Mutant by mutant: a nanobody against an Enterobacter response regulator transcription factor

A cysteine sits on the surface of this target, at the end of a helix and close to a tyrosine on the same helix. Free cysteines are uncommon on protein surfaces, and this one is small, only weakly polar and surrounded by larger groups. The target is a response regulator transcription factor from Enterobacter, a member of a family of bacterial proteins that switch genes on and off in response to signals. The chain shown may be one domain of it.

Target sequence: MFTFTVCSRVVHPTLLNGFISSLKAFREQNPDWKYELTRHDNAHLTLLDFTAYDTLTDISAAEYESLCRPGEGTALVMLSACQEKLAHQLMRSYRCSLLCVDERLLELRELIKYSMKKQRYISAHFLRLQEQENNITDGMIFTDAEKKVLIGLKSGKTGIELSREMFRSQKTISTHKRKIMFKLGVKNDLQLRKAIQKLQPPL

The cysteine is Cys68 and the tyrosine is Tyr64. Around them, the patch considered here mixes several kinds of surface. Leu56, Ile59 and Ala61 are nonpolar, Ser93 and Tyr94 lie in or beside a loop, and Arg69, Arg92 and Lys183 carry positive charge. Further along, Phe142, Leu184 and Leu199 offer more nonpolar surface.

The binder is a nanobody, a single antibody domain that usually meets its target through three loops, CDR1, CDR2 and CDR3, held up by a framework. Residues are numbered sequentially along each chain as shown, not by an antibody scheme.

Starting nanobody: QVQLVESGGGLVQAGGSLRLSCAASGSIFSLYPTGWYRQAPGKQRELVAAIIGENESVYADSVKGRFTLSRDNAKNTVYLQMNSLKPEDTAVYYCNVFSDDDYWGQGTQVTVSS

Backbone model:
Amino acid sequence: MFTFTVCSRVVHPTLLNGFISSLKAFREQNPDWKYELTRHDNAHLTLLDFTAYDTLTDISAAEYESLCRPGEGTALVMLSACQEKLAHQLMRSYRCSLLCVDERLLELRELIKYSMKKQRYISAHFLRLQEQENNITDGMIFTDAEKKVLIGLKSGKTGIELSREMFRSQKTISTHKRKIMFKLGVKNDLQLRKAIQKLQPPL
Amino acid sequence: QVQLVESGGGLVQAGGSLRLSCAASGSIFSLYPTGWYRQAPGKQRELVAAIIGENESVYADSVKGRFTLSRDNAKNTVYLQMNSLKPEDTAVYYCNVFSDDDYWGQGTQVTVSS
Repeated sequence: MFTFTVCSRVVHPTLLNGFISSLKAFREQNPDWKYELTRHDNAHLTLLDFTAYDTLTDISAAEYESLCRPGEGTALVMLSACQEKLAHQLMRSYRCSLLCVDERLLELRELIKYSMKKQRYISAHFLRLQEQENNITDGMIFTDAEKKVLIGLKSGKTGIELSREMFRSQKTISTHKRKIMFKLGVKNDLQLRKAIQKLQPPL
Repeated sequence: QVQLVESGGGLVQAGGSLRLSCAASGSIFSLYPTGWYRQAPGKQRELVAAIIGENESVYADSVKGRFTLSRDNAKNTVYLQMNSLKPEDTAVYYCNVFSDDDYWGQGTQVTVSS
């Protein structure tokens, strides 16, 4: 038996009702599939409505906790298409899923699949923004300075050693490392080392 | 390896103040969301305050106006200034950095007597 659990933090009913209607339609097309609305914070999907927010300053402590620790599932943040800056901030610093409420098509099967695997779903509009950012950096995926740092990190050099070799401050090296980590989508040194080992020539 | 060390806890009378510090072994606070949590005896750990963006912070409703979060990147340290303390603020306070590995400190005890 497959029961998909949804915890809603959405206060205004219009967005919630729209999402629930999509779940009902999906259930009718998938008779062995079930869903349940819950108030527990261990649901497969926790819904958050940020459509009225300008910046991260607008979120509550409860919303922050749902972003960071949605239990056994993922947080789904609802945004309008115009909230591109907030979408970038969320994609950069958090692991939440993003739903553009202005899109007519919800890829609900993919949303459910990704949520069950604790993987990030991103609506096509915001995914296109991420691809545009990557394409800007793909022509220059890594700057010459970033490539030198990548090569040094791959060979096991420390920030001090790179600072000496590149004639740059350790602060400058850390800035390049942070930019590399952002471009590779990694947040810690272990992930960085794994990602660097998988990079294909040329560097 | 990142290590987080909390300090500044202790015993204080209601209405008093304490300042908690969380020192990191590296420059992690400028890269990741950082927060303070607390756990009272027999209760679940709860968020107290977090730095959620470059200059943005959030606070639990129970501490708004009394607690202030700040960061000193030069010292790799995050501070929680706690004013107008109440007995219900009694808890072990933990520093957290949100990343894939989720870093936690050892905790510092705050006890507020009436």

Structures and outcomes alike are computed, not measured: each change in binding reflects how favorably a structure prediction model rates that mutant's interface. For the starting nanobody, the model finds no placement on the target that it trusts. Each mutant is made from the best design so far, called the reference, and replaces it only if it is predicted to bind better.

Mutant 1. So here's the deal with the Tyr59 to Arg mutant, changed in CDR2: it is predicted to bind the target about the same. The reference stays as it was, with Tyr59. Neither the tyrosine nor the arginine has a trusted position against the target, so there are no contacts to compare. The mutation trades an aromatic ring for a positive charge, a large chemical change, but the model gives no basis for saying why it makes so little difference.

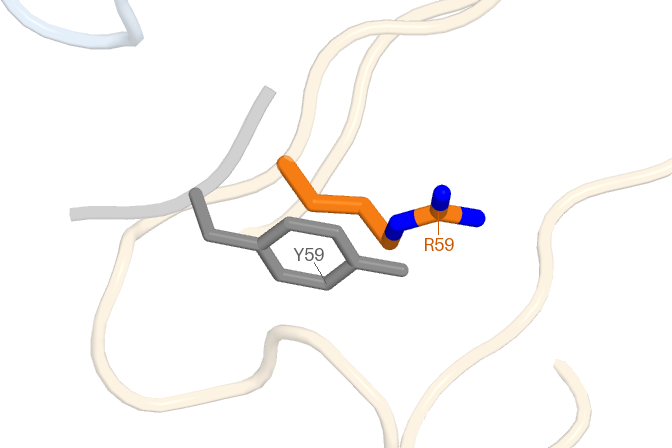
Close-up of the binder's Tyr59 to Arg mutation, with the old side chain in gray and the new one in orange; target residues would be blue, but none is close enough to be drawn. These views use one predicted model apiece and draw its polar contacts as dashes; only those that persist from model to model count as bonds in the text.

Mutant 2. The Phe98 to Val mutant, changed in CDR3, is set against the reference, and its predicted binding to the target is superior. It becomes the new reference. Phe98 had no trusted placement, whereas Val98 now packs against the target's Cys68. A likely reason is size: valine is nonpolar like phenylalanine but much smaller, which may suit the space beside a small cysteine. What Phe98 was doing beforehand can't be read from the model, so this remains an inference from the new contact alone.

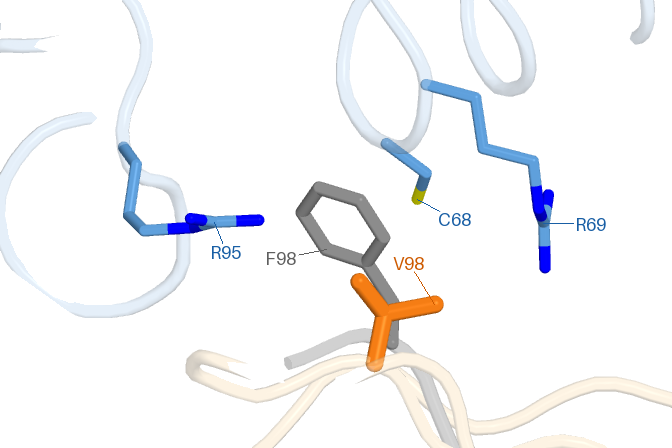
Close-up of the binder's Phe98 to Val mutation beside the target's Cys68, Arg69 and Arg95.

Mutant 3. When Ser99 to Asp is introduced in CDR3, the complex with the target is predicted to be no different in strength. The reference keeps Ser99. The serine only grazes the target's Arg95, and the aspartate does the same. Opposite charges attract, so an acid near an arginine looks promising on paper, but here the contact stays marginal. The nanobody also shifts in its predicted pose, bringing Ile28 against the target's Leu184 and Pro33 against Cys68. These extra contacts bring no predicted gain, and the model doesn't show why.

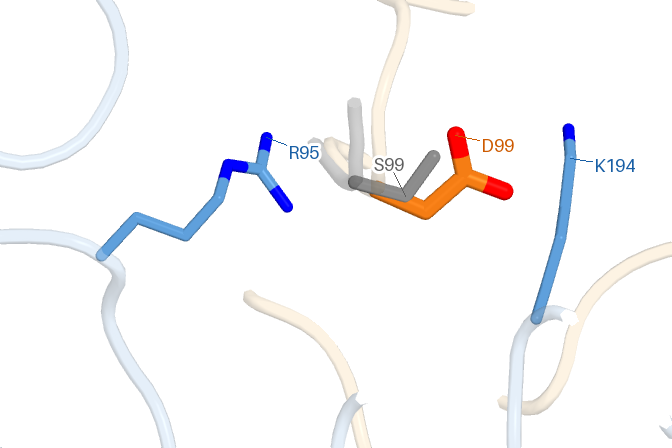
Close-up of the binder's Ser99 to Asp mutation near the target's Arg95 and Lys194.

Mutant 4. So here's the deal with the Ile28 to Trp, Gly35 to Ala double mutant, both changes in CDR1: it is predicted to bind the target better. Both mutations are carried forward in the new reference. Ile28 had no lasting contact with the target, while Trp28 lies against Lys148. Gly35 only brushed the target's Tyr64, and Ala35 packs firmly on it. The added nonpolar surface at both positions may help, since each new side chain covers more of the target than the old one. The pose shifts as well, and because the two mutations arrive together, neither can be given the credit.

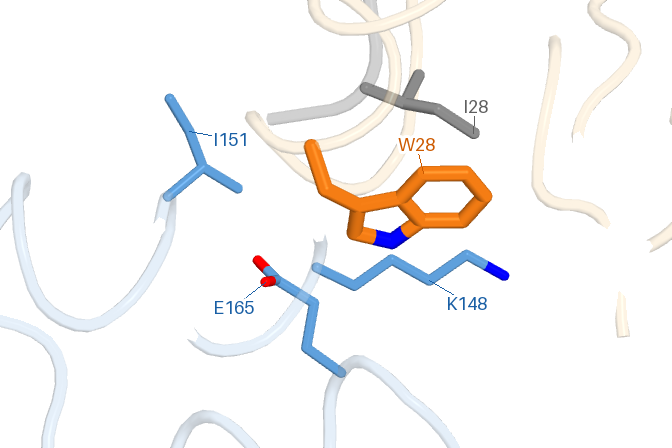
Close-up of the binder's Ile28 to Trp mutation near the target's Lys148, Ile151 and Glu165.

Mutant 5. The Pro33 to Glu mutant, changed in CDR1, is set against the reference, and its predicted binding to the target is far inferior. Pro33 stays. In the reference, this proline packs against the target's Tyr64, Ser93 and Tyr94. With glutamate in its place, the model no longer finds a placement it trusts. The probable cause is the charge: proline is compact and nonpolar, whereas glutamate would have to bring a negative charge up against two aromatic rings, with no positive partner among the residues that Pro33 touched.

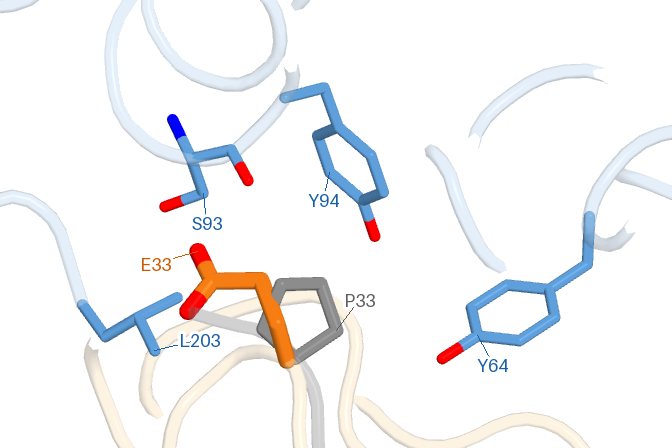
Close-up of the binder's Pro33 to Glu mutation near the target's Tyr64, Ser93, Tyr94 and Leu203.

Mutant 6. When Ala35 to Tyr is introduced in CDR1, the complex with the target is predicted to be much weaker. Ala35 stays in the reference. The alanine packs on the target's Tyr64, and the tyrosine that replaces it has no trusted placement at all. Bulk is the likely problem. Alanine already fills the space next to Tyr64, and a large aromatic ring probably can't fit there without pushing the two proteins apart. Two tyrosines can often stack well, but only where there is room for both.

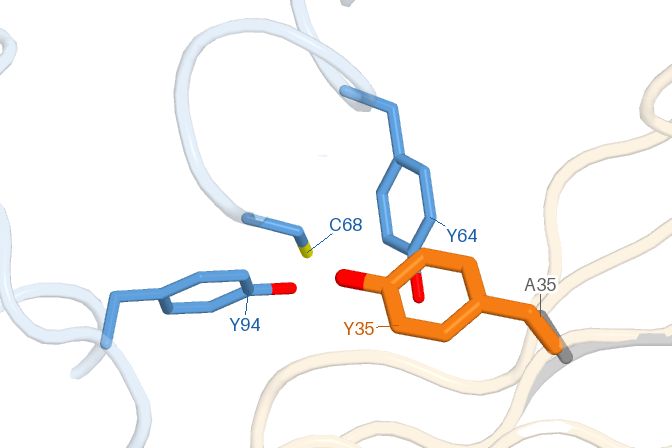
Close-up of the binder's Ala35 to Tyr mutation near the target's Tyr64, Cys68 and Tyr94.

Mutant 7. So here's the deal with the Ser27 to Tyr, Pro33 to Leu double mutant, both changes in CDR1: it is predicted to bind the target far worse. Neither mutation is kept. Ser27 lightly touched the target's Ile151, Ser155, Lys157 and Glu165, and Tyr27 makes no steady contact. Leu33 still packs on Ser93 and Tyr94 but loses Tyr64. The pose shifts, and the hydrogen bond from the backbone of the binder's Leu31 to the target's Ser93 disappears. Leucine is nonpolar, as proline is, so greasiness alone may not be enough at position 33. The pairing leaves open how much of the loss belongs to each mutation.

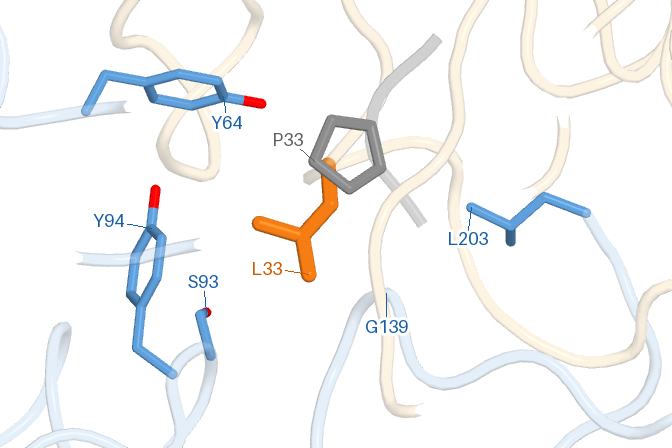
Close-up of the binder's Pro33 to Leu mutation near the target's Tyr64, Ser93, Tyr94, Gly139 and Leu203.

Mutant 8. The Ser57 to Thr, Asp100 to Glu double mutant, changed in CDR2 and CDR3, is set against the reference, and its predicted binding to the target is inferior. The reference keeps Ser57 and Asp100. The binder's Ser57 had no steady contact, and its replacement, Thr57, only grazes the target's own Thr57. Asp100 packs on the target's Asp144 and reaches it with a backbone hydrogen bond, despite the two like charges. Glu100 keeps the packing and the clash of charge but loses the hydrogen bond. That loss may contribute, though the two mutations aren't separated.

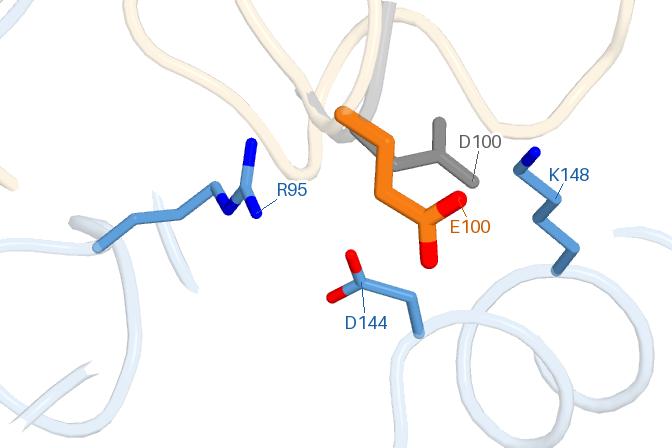
Close-up of the binder's Asp100 to Glu mutation near the target's Arg95, Asp144 and Lys148.

Mutant 9. When Ile52 to Thr is introduced in CDR2, the complex with the target is predicted to be tighter. Thr52 enters the reference. Ile52 packs on the target's Leu56, Ile59 and Tyr64, and its backbone hydrogen-bonds to Tyr94. Thr52 keeps all of this, and its side chain adds a hydrogen bond to the backbone of Leu56. As the pose shifts, the binder's Glu56 comes against the target's Thr55, and Val58 against Thr57. Threonine is smaller than isoleucine, so an easier fit may be part of the gain. Whether the new hydrogen bond matters can't be told from this mutant.

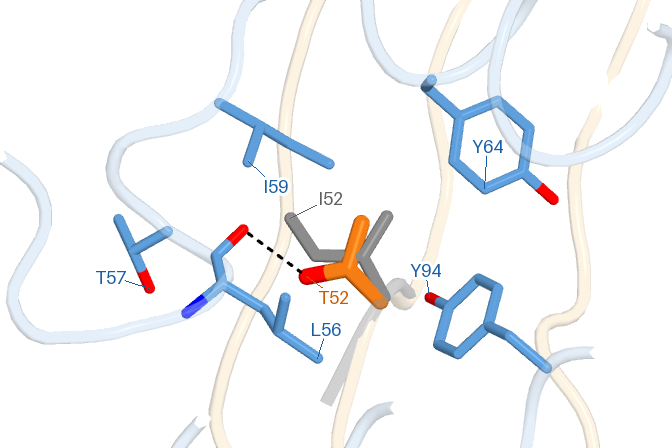
Close-up of the binder's Ile52 to Thr mutation near the target's Leu56, Thr57, Ile59, Tyr64 and Tyr94.

Mutant 10. So here's the deal with the Gly53 to Ile mutant, changed in CDR2: it is predicted to bind the target far worse. Gly53 stays. The glycine just touches the target's Leu56, while Ile53 makes only faint contact with Arg92 and Ser93. Its neighbors pay for the change: the binder's Pro33 no longer packs on Tyr64, and Thr52 loses both its side-chain hydrogen bond to the backbone of Leu56 and its packing on Ile59. Glycine has no side chain beyond a hydrogen, so the bulk of isoleucine probably forces the loop out of place.

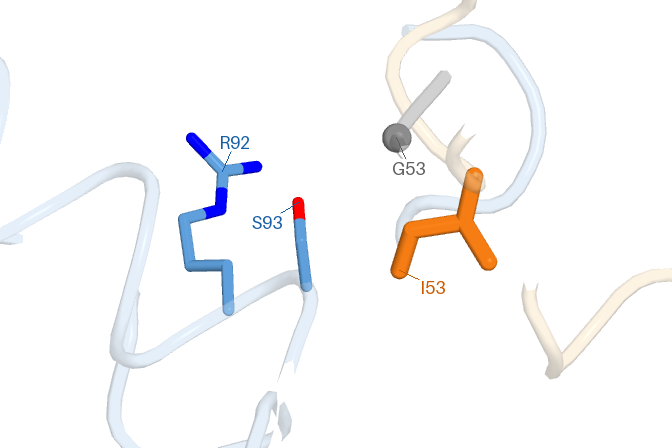
Close-up of the binder's Gly53 to Ile mutation near the target's Arg92 and Ser93.

Mutant 11. The Phe29 to Leu mutant, changed in CDR1, is set against the reference, and its predicted binding to the target is indistinguishable. Phe29 stays. Neither side chain has a steady contact with the target, which fits the lack of effect, even though the predicted pose moves somewhat. Both residues are nonpolar, so the exchange is also a mild one.

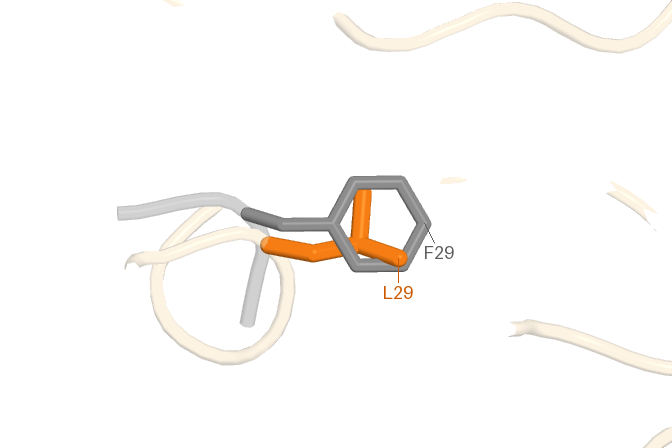
Close-up of the binder's Phe29 to Leu mutation, with no target residue close enough to be drawn.

Mutant 12. When Ser27 to Thr in CDR1 and Thr52 to Val in CDR2 are introduced together, the complex with the target is predicted to be tighter. Both mutations join the reference. Position 27 makes no steady contact before or after. Val52 gives up the side-chain hydrogen bond to the backbone of Leu56 but keeps its packing on Leu56, Ile59 and Tyr64 and its backbone hydrogen bond to Tyr94. Valine is compact and nonpolar, which may suit those neighbors. Elsewhere, Trp28 now packs on the target's Leu184 and Leu199, and the side chain of Ser30 hydrogen-bonds to the backbone of Leu184. In exchange, Glu56 loses its packing on Thr55 and Leu56, and Val58 its packing on Ile59. The gain can't be divided between the two mutations.

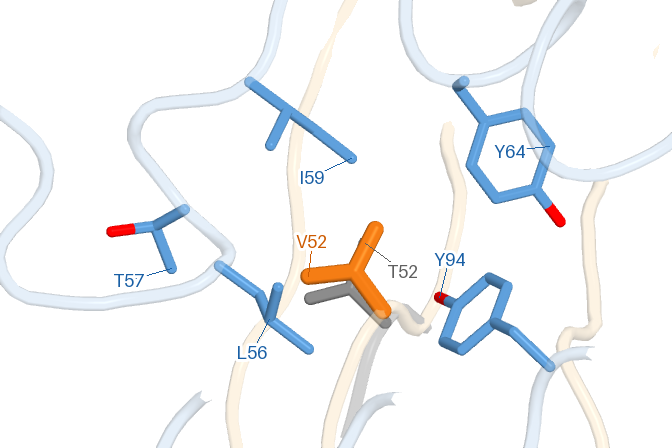
Close-up of the binder's Thr52 to Val mutation near the target's Leu56, Thr57, Ile59, Tyr64 and Tyr94.

Mutant 13. So here's the deal with the Leu31 to Phe, Glu56 to Gln double mutant, changed in CDR1 and CDR2: it is predicted to bind the target about the same. The reference keeps Leu31 and Glu56. Leu31 packs on the target's Lys183 and makes a backbone hydrogen bond to Ser93, whereas Phe31 packs on Lys147 and Ile151 instead. Gln56 holds on to everything Glu56 had, namely packing on the target's Thr57 and a hydrogen bond to Gln89. Around them, Trp28 trades Leu184 for Ile151 and Lys154, Tyr32 gains Lys147, and the hydrogen bonds from Ser30 and Asn73 to the backbones of Leu184 and Gly185 are lost. Gains and losses may roughly cancel.

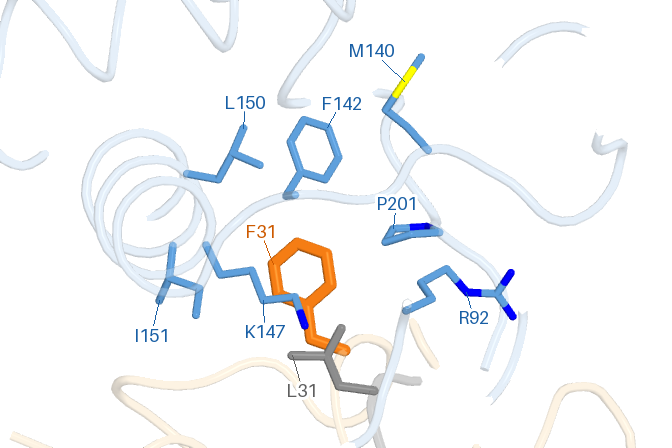
Close-up of the binder's Leu31 to Phe mutation near the target's Arg92, Met140, Phe142, Lys147, Leu150, Ile151 and Pro201.

Mutant 14. The Val52 to Leu, Val98 to Trp double mutant, changed in CDR2 and CDR3, is set against the reference, and its predicted binding to the target is far inferior. Both valines stay. Val52 packs on the target's Leu56, Ile59 and Tyr64, and Val98 on Cys68; in the mutant, neither replacement has a trusted placement. Both new side chains are nonpolar but larger, so crowding is the likely trouble. Which of the two does more harm is unknown.

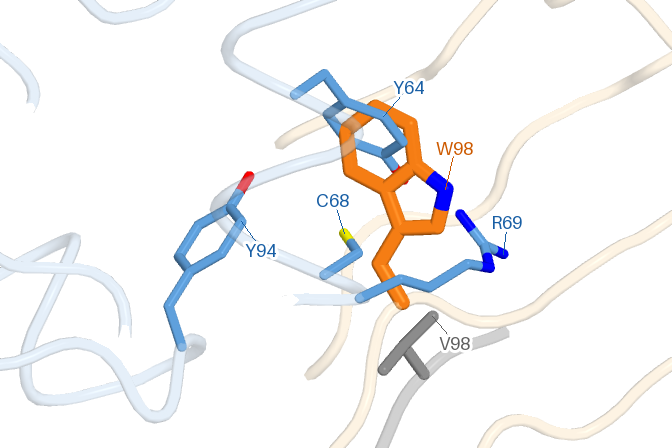
Close-up of the binder's Val98 to Trp mutation near the target's Tyr64, Cys68, Arg69 and Tyr94.

Mutant 15. When Ile51 to Val is introduced in CDR2, the complex with the target is predicted to be no different in strength. Ile51 stays. Neither side chain has a steady contact with the target, and the mutation removes only a little nonpolar bulk. Yet the pose shifts, and Trp28 loses Leu184 and Leu199 while Ser30 loses its hydrogen bond to the backbone of Leu184. Those contacts vanish here at no predicted cost, a reason not to lean on them too heavily.

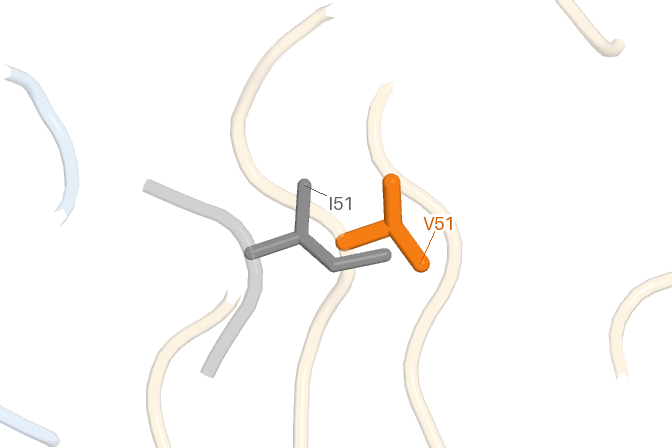
Close-up of the binder's Ile51 to Val mutation, with no target residue close enough to be drawn.

Mutant 16. So here's the deal with the Pro33 to Ile, Val98 to Ile double mutant, changed in CDR1 and CDR3: it is predicted to bind the target far worse. The reference keeps Pro33 and Val98. Ile33 still packs on the target's Tyr64, Ser93 and Tyr94 but loses Cys68, which Ile98 continues to touch. Trp28 and Ser30 lose the same contacts as in mutant 15, where the loss made no difference, so they hardly account for this drop. Both isoleucines are bulkier than what they replace, which may strain the crowded region around Cys68, but the contacts alone don't explain so large an effect.

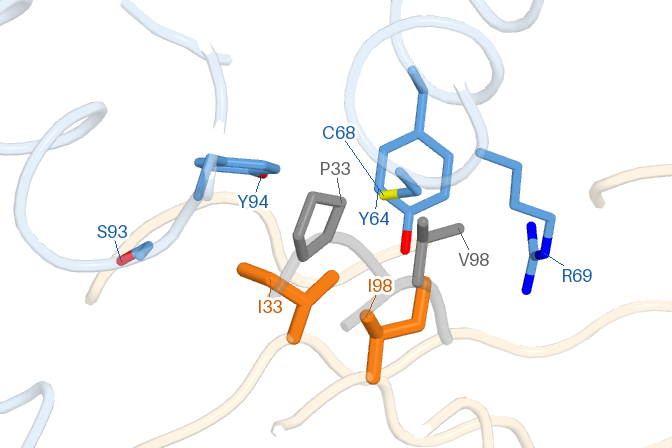
Close-up of the binder's Pro33 to Ile and Val98 to Ile mutations near the target's Tyr64, Cys68, Arg69, Ser93 and Tyr94.

Mutant 17. The Pro33 to Met mutant, changed in CDR1, is set against the reference, and its predicted binding to the target is far inferior. Pro33 stays once more. Met33 keeps its packing on the target's Cys68 and Tyr94 but loses Tyr64 and Ser93. The binder's Leu31 also loses its backbone hydrogen bond to Ser93 and its packing on Lys183, and Ser30 its hydrogen bond to the backbone of Leu184. Methionine is nonpolar but long and flexible, so it probably can't replace a compact, rigid proline here.

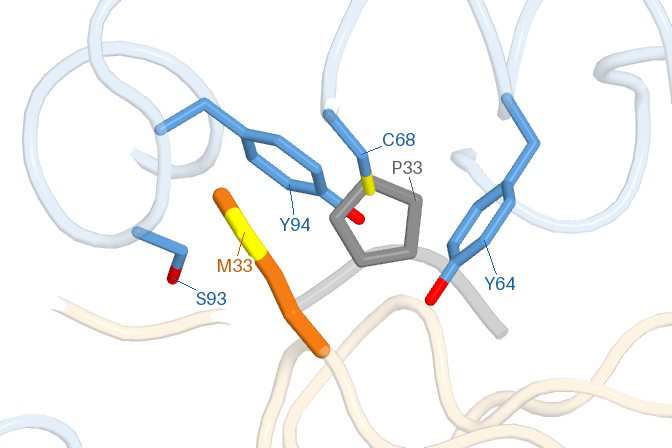
Close-up of the binder's Pro33 to Met mutation near the target's Tyr64, Cys68, Ser93 and Tyr94.

The best design overall is therefore the reference set by mutant 12. It differs from the starting nanobody by Ser27 to Thr, Ile28 to Trp, Gly35 to Ala, Ile52 to Val and Phe98 to Val. It is predicted to bind far better than the start, and the model now places it with confidence.

Final nanobody: QVQLVESGGGLVQAGGSLRLSCAASGTWFSLYPTAWYRQAPGKQRELVAAIVGENESVYADSVKGRFTLSRDNAKNTVYLQMNSLKPEDTAVYYCNVVSDDDYWGQGTQVTVSS

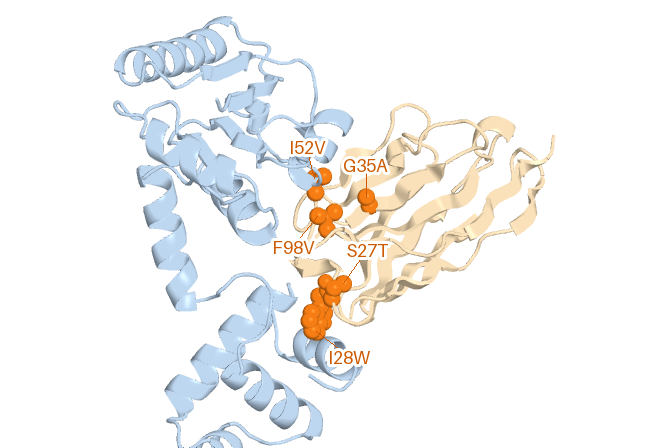
The whole final complex, with the target in pale blue, the nanobody in pale orange and the side chains that differ from the start shown as orange spheres.

What this target wants from a binder, as far as the predictions go, is a compact nonpolar center with polar contacts around it. The center lies over Tyr64 and Cys68, where the binder's Pro33, Ala35, Val52 and Val98 meet the target. Position 33 is the strictest: the predictions favor proline, and glutamate and methionine are each far worse alone, as are leucine and isoleucine in pairs. At 35, a small alanine is favored and tyrosine is far too much, though alanine's advantage over glycine was seen only alongside Trp28. At 52, threonine improves on isoleucine, and valine looks better still, although it came with Thr27. At 98, valine improves on phenylalanine. Larger side chains at 52 and 98 were tried only in failing pairs, so the case against them is suggestive, not settled. Gly53 should stay bare.

Around this center, the final model shows polar contacts worth keeping. The target's Arg69 meets Asp102 in a salt bridge and hydrogen-bonds with Tyr37 and Asn96, while Gln89 hydrogen-bonds with Glu56. None of the framework contacts was tested by mutation. Trp28 offers a broad nonpolar surface to Phe142, Leu184 and Leu199, but its contacts move from model to model, and its own share of the gain is unproven.

The predictions favor avoiding charge at 33 and added bulk at 35 and 53. Positions 29, 51, 59 and 99 tolerate the single mutations tried, so they offer little predicted gain from those changes, though other side chains there remain untested.